# Fitting a nanobody to a helical face of a DUF4286 protein

A helical surface rich in alanine, valine and proline offers a binder only small nonpolar side chains to grip, and here they lie among glutamates, lysine and arginine. The chemical problem is to cover the nonpolar area while leaving the charged groups either water or a suitable partner. The target is a DUF4286 domain-containing protein from Capnocytophaga, and the binder is a nanobody.

Target sequence: MYVYNLTAVVEQSVLADWQEWFAAVYEPTLAAQEGLKVRVYKVLGAEEAQFAIHHEMSSTSDLQEFVKGQLQALVNQASKRFGEKVLFFGTTLHLNKEF

Starting nanobody: QVQLQESGGGLVQAGGSLRLSCTVSGRTSSNSAMGWFRQAAGKGREFVAAMDSDEKLKYHTDSVKGRFTISKDSAKNTMYLQMNSLKPEDTAVYYCAHWVLSLPITSEPVKLNWGQGTQVTVSS

Computed backbone of the complex, before any changes:
């Protein structure tokens, strides 16, 4: 199992607008994708609103294609709309052990 | 539940225009969005445009921005997609969709209600 974690750091001044964009564009776009599970976590204790968004797929090649394609398009749209007031950081993870 | 029916698709030459309609029936909430997705042959469905229930916020994917305009007529319960300056790469089945906004971001999953689709074919 492979996960692309996308962390979004959202300035309070755009948080409401970003959440509406996320619900109106990000969520439905990814809900239309087969073989993709998405989990959204709010990061606790951060000064600015932070969300860890996990994008899970069973194939690393499918995940890489998704990240370079559809996910990059969403990140680009957010960057054009919100500029530096929303920052994104990404990391690819492999489920190594579970107990 | 919400029911959606698209119309207005067809064959058009490059550079031409079409207006798609989506008639909405059933109960909708003020905390919802509607929009258009498209699916080209051999591709997944991609986001085209969306708006909230009040038409205060509209979103368009970059490849259609400036050419396509989403709108609605609340009296007729109809959403529109005005498509101008059409290109062959706009050829796809176009679906209207409705979903409830998960605000603030919550654990409840988004559920899309889809129409049946309408074909748009743009010839060169």
């Amino acid at each position: 199992m492979y996960v692309y974690n996308l962390t979004a750091v959202v300035e309070q001044s755009v948080l409401a607008d970003w959440q509406e964009w996320f619900a109106a564009v990000y969520e439905p776009t990814l809900a239309a994708q087969e073989g993709l599970k998405v989990r959204v976590y709010k990061v606790l204790g951060a000064e600015e609103a932070q969300f860890a968004i996990h994008h899970e797929m069973s194939s690393t090649s499918d995940l890489q294609e998704f990240v370079k394609g559809q996910l990059q398009a969403l990140v680009n749209q957010a960057s054009k709309r919100f500029g530096e007031k929303v920052l994104f950081f990404g990391t690819t993870l492999h489920l190594n052990k579970e107990f | 539940q919400v029911q959606l029916q698209e119309s207005g698709g067809g064959l058009v030459q490059a550079g031409g225009s079409l207006r798609l309609s989506c008639t909405v029936s059933g109960r909708t909430s003020s905390n919802s969005a509607m929009g258009w997705f498209r699916q080209a042959a051999g591709k997944g469905r991609e986001f085209v445009a969306a708006m909230d229930s009040d038409e205060k916020l509209k979103y368009h994917t970059d490849s259609v921005k400036g050419r396509f305009t989403i709108s609605k007529d609340s009296a007729k319960n109809t959403m529109y997609l005005q498509m101008n300056s059409l290109k062959p790469e706009d050829t796809a089945v176009y679906y209207c969709a409705h979903w409830v906004l998960s605000l603030p971001i919550t654990s409840e999953p988004v559920k899309l209600n889809w129409g049946q689709g309408t074909q748009v074919t743009v010839s060169s």

All structures and binding outcomes here come from computation, and none has been measured. Numbering is sequential along each chain and follows no antibody scheme. Target residues are identified as such, and all others belong to the nanobody's framework or its binding loops, CDR1 to CDR3. Each step is compared with the parent sequence, the best design up to that point.

## Step 1: L112G

Replacing Leu112 in CDR3 with glycine sharply decreases predicted affinity. The leucine rests against target Pro28, Ala31 and Ala32, whereas the variant cannot be placed reliably. Glycine removes the side chain and loosens the backbone, and either effect could explain the loss. Leu112 stays.

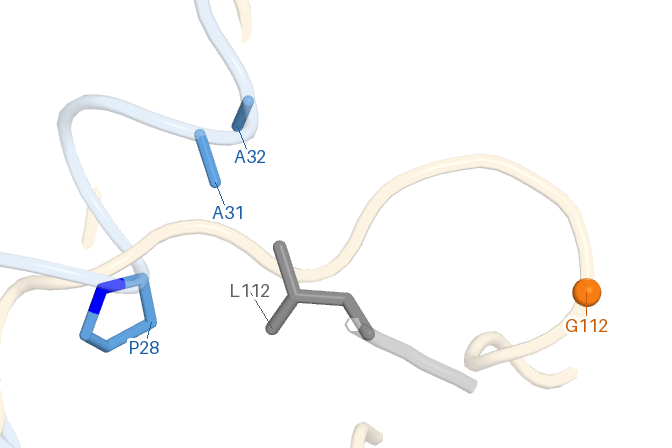
L112G overlaid on the parent's pose, with the old side chain in gray, the new residue in orange, and target Pro28, Ala31 and Ala32 in blue. In every panel, a dashed line is a polar contact in that particular model; the description keeps to bonds found in a majority of the models.

## Step 2: Y59K

Y59K, in CDR2, is predicted to be strongly deleterious and is discarded. Tyr59 lies across target Trp21, Ala24, Val25 and Arg81, and no convincing complex emerges with lysine. A flexible chain probably substitutes poorly for the broad ring, and it would bring a positive charge near the target arginine.

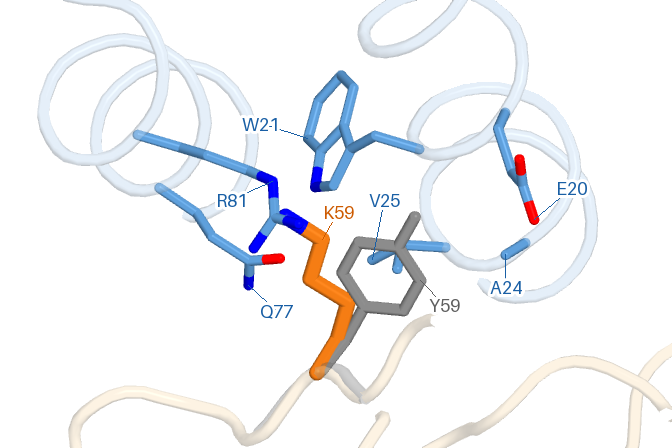
Y59K on the parent's pose, with target Trp21, Ala24, Val25 and Arg81.

## Step 3: W99M and I105F

Together, the CDR3 replacements W99M and I105F are computed to be highly unfavorable. Trp99 hydrogen-bonds to the backbone of target Ala23 and covers target Ala24 and Pro28. Ile105 meets target Trp18, Gln19, Phe22, Val40 and Phe51, with a backbone hydrogen bond to that glutamine. The variant's binding mode is uncertain, and the effects of the replacements cannot be separated. Neither is kept.

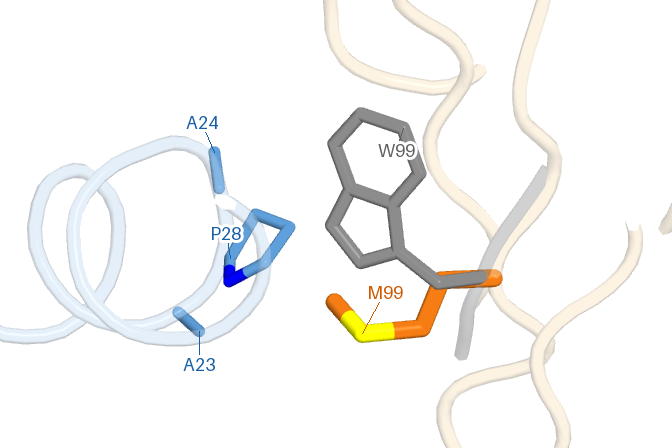
W99M on the parent's pose, beside target Ala23, Ala24 and Pro28.

## Step 4: L112F

With L112F, predicted affinity decreases, so the parent sequence stands. Phenylalanine still reaches target Pro28 and Ala31 but loses target Ala32. Elsewhere, Phe37 leaves target Thr29, Trp99 leaves target Ala24, and the backbone hydrogen bond between Arg45 and target Gln33 disappears. These scattered losses suggest that the larger ring shifts how the nanobody sits.

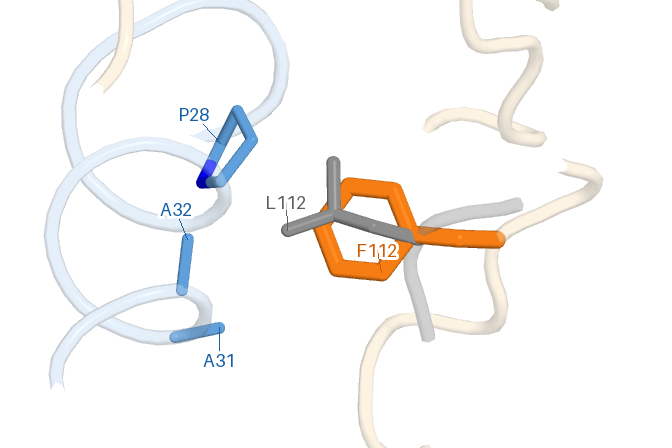
L112F with target Pro28, Ala31 and Ala32.

## Step 5: L101F

The CDR3 replacement L101F causes a large drop in predicted affinity and is set aside. Leu101 sits on target Ala23 and Ala24, while the variant has no dependable placement. Alanines let a partner come close to the helix backbone, which may leave little room for a rigid ring.

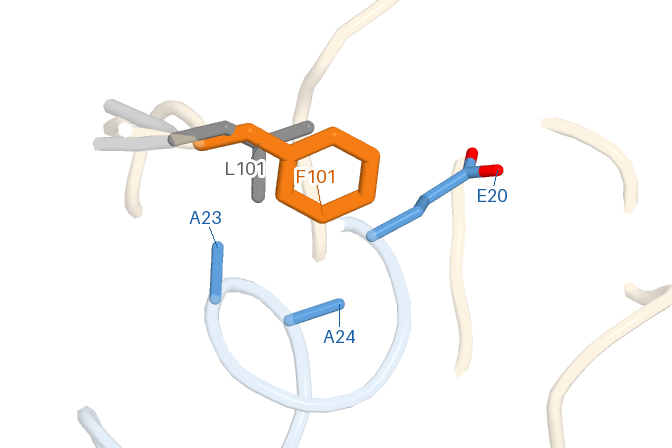
L101F near target Glu20, Ala23 and Ala24.

## Step 6: L57S

L57S, in CDR2, is predicted to be beneficial and enters the parent sequence. Leucine presses against target Glu20, whereas serine only grazes it. Withdrawing a greasy group from a carboxylate plausibly lets the charge stay better hydrated. The gain comes even though Phe37 loses its contact with target Thr29.

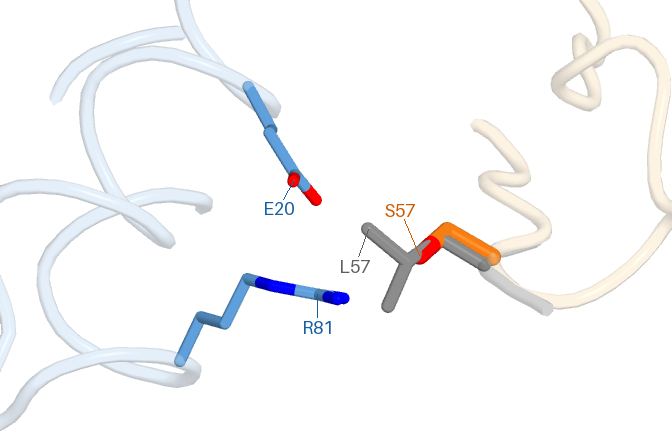
L57S with target Glu20 and Arg81.

## Step 7: L101F

L101F, now alongside Ser57, is computed to be unfavorable. This time the contacts can be read: phenylalanine retains target Ala23 but gives up target Ala24. Leu103 also separates from target Ala23, and Leu112 from target Ala32. This supports the idea that the ring hinders a close fit, and Leu101 remains.

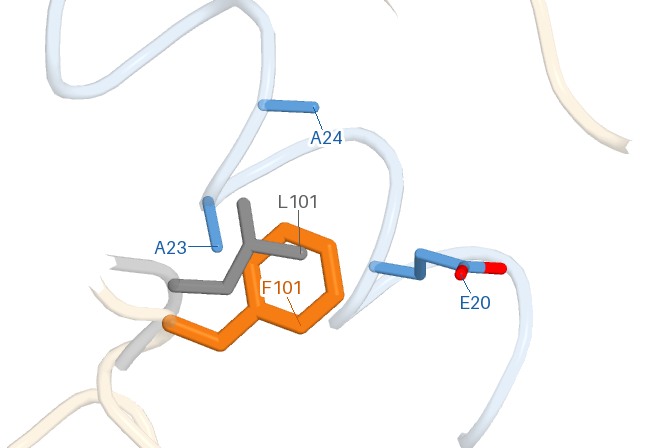
L101F beside target Glu20, Ala23 and Ala24.

## Step 8: L101P and L112H

Combining L101P with L112H greatly decreases predicted affinity. Leu101 covers target Ala23 and Ala24, and Leu112 covers target Pro28, Ala31 and Ala32. Without them, the model finds no clear arrangement. Proline may distort the loop, and histidine may be too polar for its patch. Both leucines are retained.

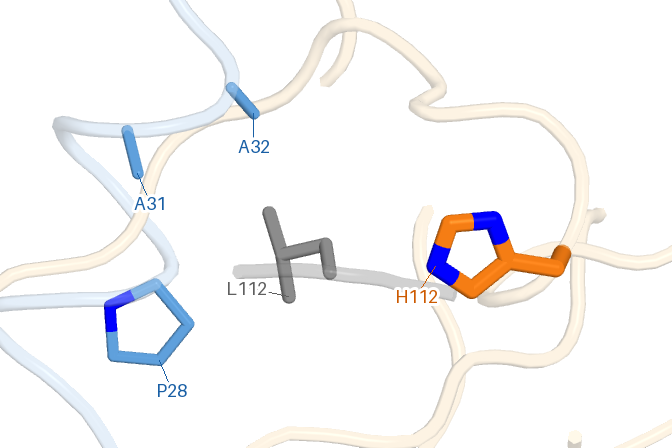
L112H on the parent's pose, with target Pro28, Ala31 and Ala32.

## Step 9: Y59N and S102R

Y59N with the CDR3 replacement S102R is predicted to be strongly deleterious, and the pair is dropped. Asn59 touches target Val25 and hydrogen-bonds to target Arg81, but lacks the tyrosine's contacts with target Trp21 and Ala24. Ser102 skims target Ala23 and Glu27, and Arg102 skims only the alanine, which Leu103 now leaves. Loss of the ring's packing is the likelier cause, although it is not isolated here.

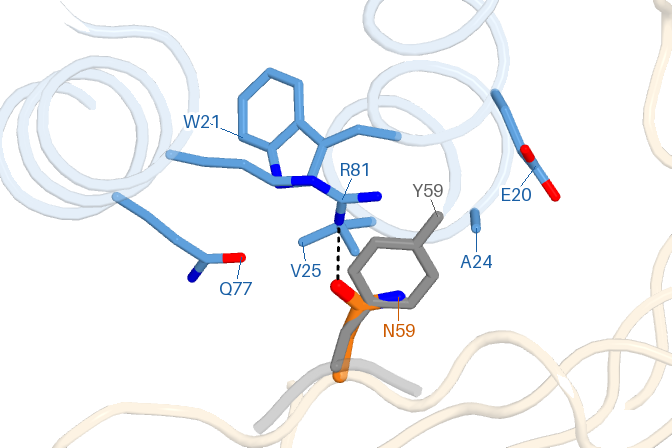
Y59N among target Trp21, Ala24, Val25 and Arg81.

## Step 10: Y59N, S102D, L103I and L112R

Predicted affinity falls steeply with Y59N, S102D, L103I and L112R, and none is adopted. They alter the packing of Tyr59 and Leu112, the peripheral Ser102, and Leu103, which lies against target Gln19 and Ala23. No trustworthy structure results. Arginine on a nonpolar patch, aspartate near target Glu27 and the missing ring could all contribute.

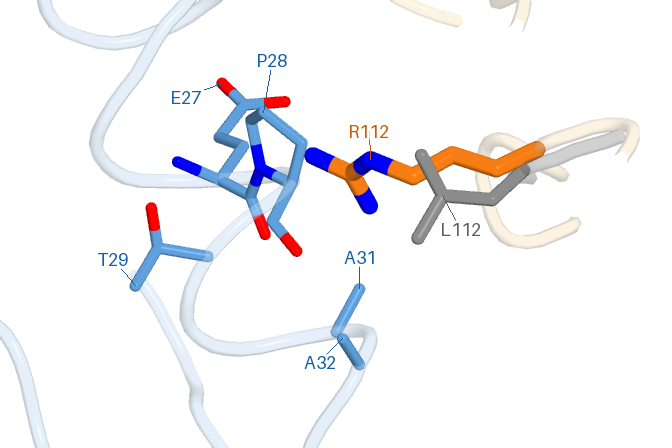
L112R on the parent's pose, near target Glu27, Pro28, Thr29, Ala31 and Ala32.

## Step 11: W99I

W99I alone is computed to be highly unfavorable, so Trp99 stays. The variant's contacts are unresolved, but an isoleucine side chain cannot hydrogen-bond to the backbone of target Ala23. It also offers much less surface to target Ala24 and Pro28. Tryptophan probably suits this spot by combining a flat face with a hydrogen-bond donor.

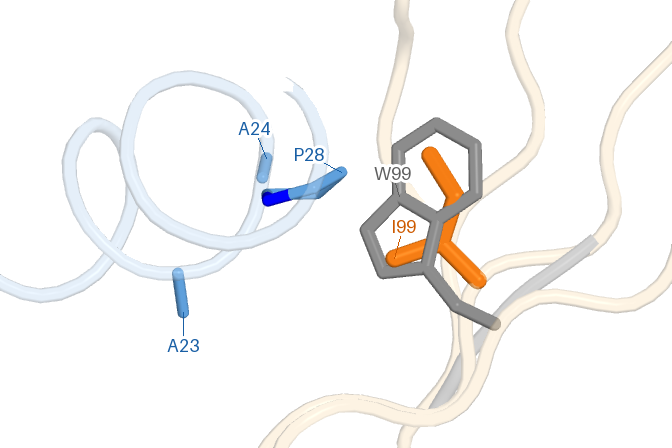
W99I with target Ala23, Ala24 and Pro28.

## Step 12: I105R and V110M

The CDR3 pair I105R and V110M is predicted to be roughly neutral, leaving the parent sequence unchanged. Ile105 here touches target Trp18 and Phe51 and makes a backbone hydrogen bond with target Gln19, while arginine holds no lasting contact. Met110 keeps valine's contact with target Glu27 and adds target Pro28. Either a gain offsets a loss, or Ile105 matters less than its contacts suggest.

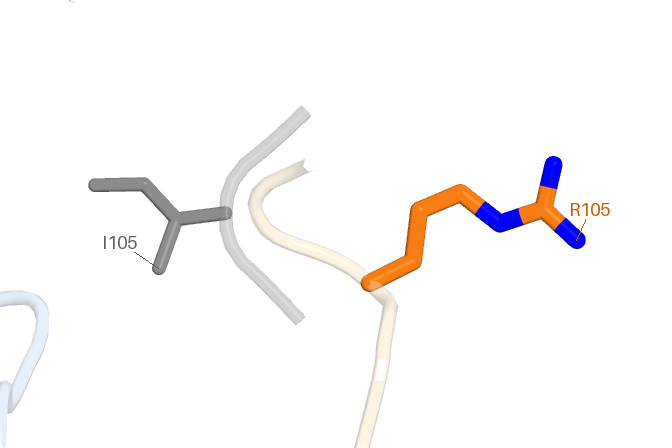
I105R, with the parent nanobody overlaid on the variant's pose.

## Step 13: D52T and S102R

With D52T in CDR2 and S102R, predicted affinity increases, and both are carried forward. Asp52 has no persistent contact in the parent, although it lies near the like charge of target Glu20 in the starting design. Thr52 packs against that glutamate, and Ser57 and Tyr59 gain hydrogen bonds to it.

Arg102 makes no stable contact where serine brushed target Ala23 and Glu27, and Leu103 loses target Ala23. The contacts point to relief of repulsion around target Glu20, but neither replacement is tested alone.

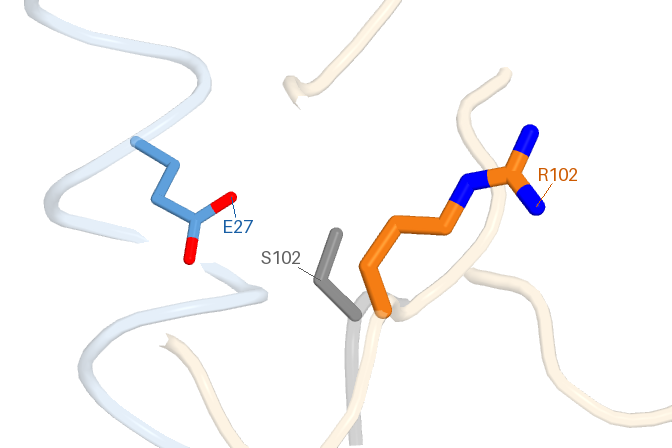
S102R with target Glu27.

## Step 14: T52V, W99F, L103H and L112F

The set T52V, W99F, L103H and L112F is predicted to be severely deleterious and is rejected. In the parent, Thr52 meets target Glu20, Leu103 meets target Gln19 and Glu20, and Trp99 and Leu112 share target Pro28. The variant cannot be positioned with confidence. Phe99 lacks tryptophan's hydrogen-bond donor, and L112F was unfavorable alone, so there are several plausible causes.

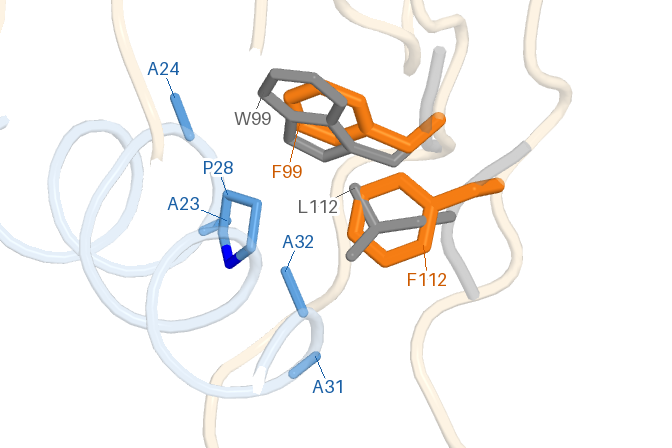
W99F and L112F with target Ala23, Ala24, Pro28, Ala31 and Ala32.

## Step 15: M34L, P104G, I105P and V110L

M34L in CDR1, with P104G, I105P and V110L in CDR3, is computed to be favorable, giving a new parent sequence. Leu110 extends valine's contact with target Glu27 to target Pro28 and Ala31, and Arg102 now forms a salt bridge with that glutamate.

Position 34 has no steady contact before or after. Gly104 loses proline's light touch on target Gln19, and Leu103 stops packing there. Pro105 gives up all of isoleucine's interactions with target Trp18, Gln19, Phe22, Val40 and Phe51. The loop appears to trade that patch for a closer fit around target Glu27, though no single replacement can be credited.

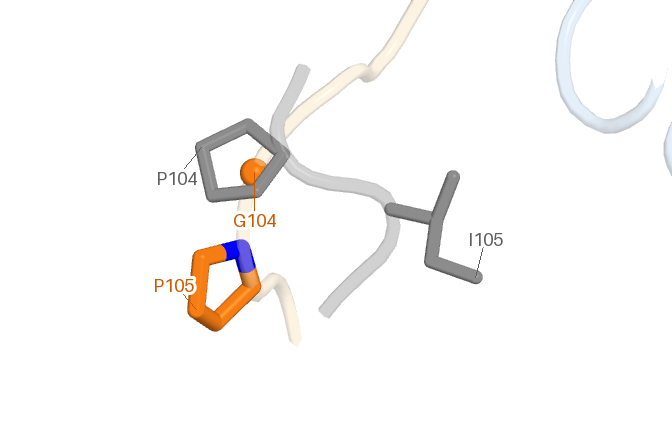
I105P and P104G, with the parent nanobody overlaid on the variant's pose.

## Step 16: A50D

A50D, in CDR2, sharply decreases predicted affinity and is not kept. Ala50 only just reaches target Ala24, yet the aspartate variant has no reliable binding mode. A lightly touching residue can still occupy a confined space, where a larger, charged group would probably be costly to bury.

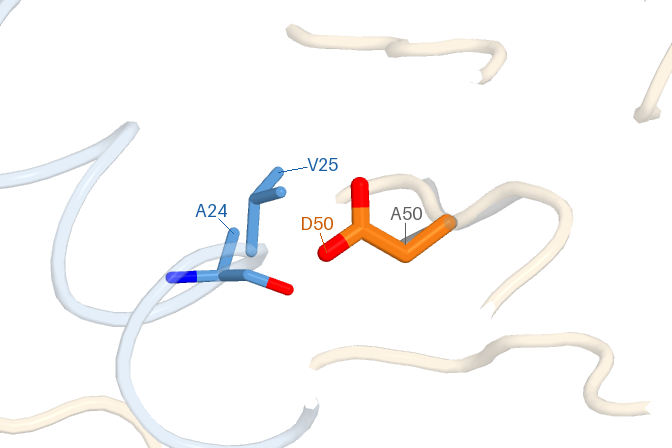
A50D on the parent's pose, beside target Ala24 and Val25.

## Step 17: Y59R, L101T, R102E and L110Y

Introducing Y59R, L101T, R102E and L110Y is computed to be highly unfavorable, and the parent sequence stands. With no credible model of the variant, only the old contacts offer clues. Glu102 would face target Glu27 in place of a salt bridge, and Arg59 would approach target Arg81, both pairings of like charges. The leucines that cover target Ala23, Ala24, Pro28 and Ala31 also change.

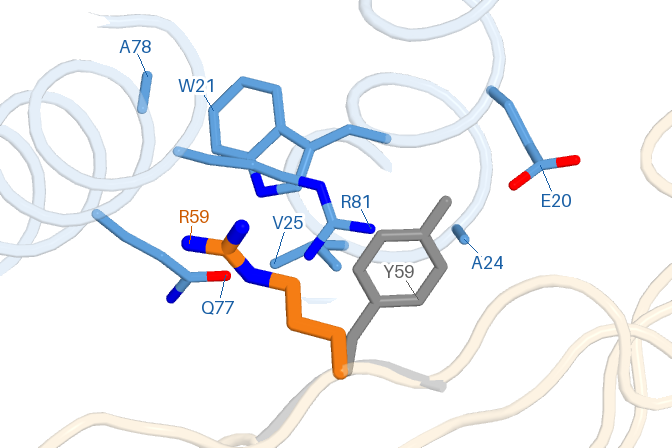
Y59R on the parent's pose, with target Glu20, Trp21, Ala24, Val25 and Arg81.

## Step 18: S57L, K58D, Y59I and L112N

S57L, K58D, Y59I and L112N together produce a large decrease in predicted affinity and are discarded. They remove the hydroxyls of Ser57 and Tyr59 near target Glu20, the tyrosine ring, and the leucine on target Pro28 and Ala31. Lys58, in CDR2, only brushes target Arg81. The new contacts are uncertain, but losses in both hydrogen bonding and packing seem likely.

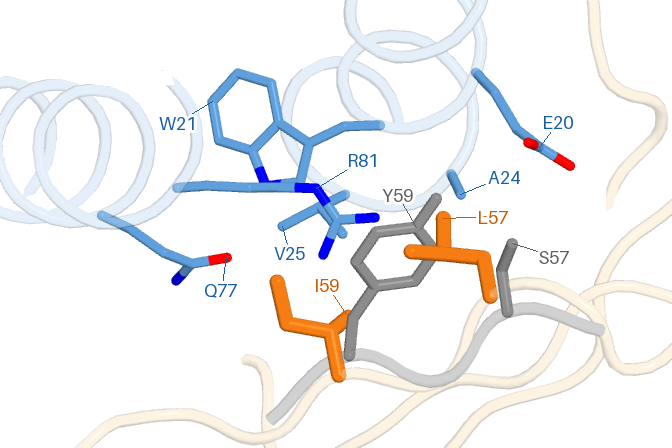
Y59I and S57L near target Glu20, Trp21, Ala24, Val25 and Arg81.

## Step 19: L103I

L103I leaves predicted affinity essentially unchanged, so Leu103 stays. Leucine lightly touches target Gln19, Glu20 and Ala23, while isoleucine settles against the glutamine. Firmer contact at this edge of the interface apparently adds little.

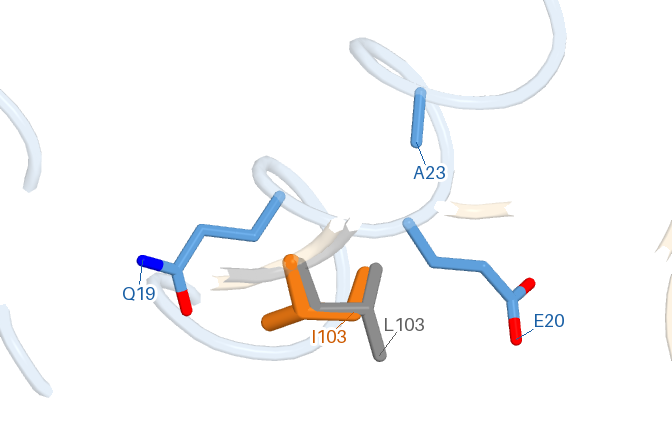
L103I with target Gln19, Glu20 and Ala23.

## The resulting design

The best design is the one from step 15, carrying M34L, D52T, L57S, S102R, P104G, I105P and V110L. Its predicted binding is far better than that of the starting nanobody, and its interface is modelled with confidence.

Final sequence: QVQLQESGGGLVQAGGSLRLSCTVSGRTSSNSALGWFRQAAGKGREFVAAMTSDEKSKYHTDSVKGRFTISKDSAKNTMYLQMNSLKPEDTAVYYCAHWVLRLGPTSEPLKLNWGQGTQVTVSS

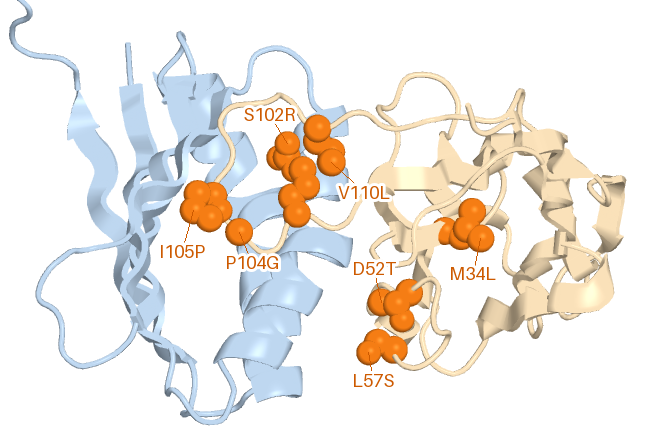
The whole final complex, with the target in pale blue, the nanobody in pale orange, and side chains that differ from the start as orange spheres.

## What this target wants from a binder

The predictions favor close nonpolar coverage of the target from Trp21 to Ala31. Tyr59 and Trp99 supply broad rings that also form hydrogen bonds, and leucine fits better than phenylalanine at positions 101 and 112. Leu110 extends this surface, although its benefit is seen only in combination. Framework Phe37 and Phe47 add packing, and Asp62 pairs with target Lys80, but these positions are untested.

Around that core, the favored design places small, neutral polar residues, Thr52 and Ser57, beside target Glu20, and Arg102 opposite target Glu27. Of these, only Ser57 is supported by a single replacement. Positions 103 to 105 appear more tolerant, even of losing contacts.

The predictions argue against removing the rings at 59 and 99, putting glycine at 112, crowding 101 or 112 with an aromatic ring, and placing an acid at 50. Less directly, they also favor keeping like charges away from target Glu20, Glu27 and Arg81.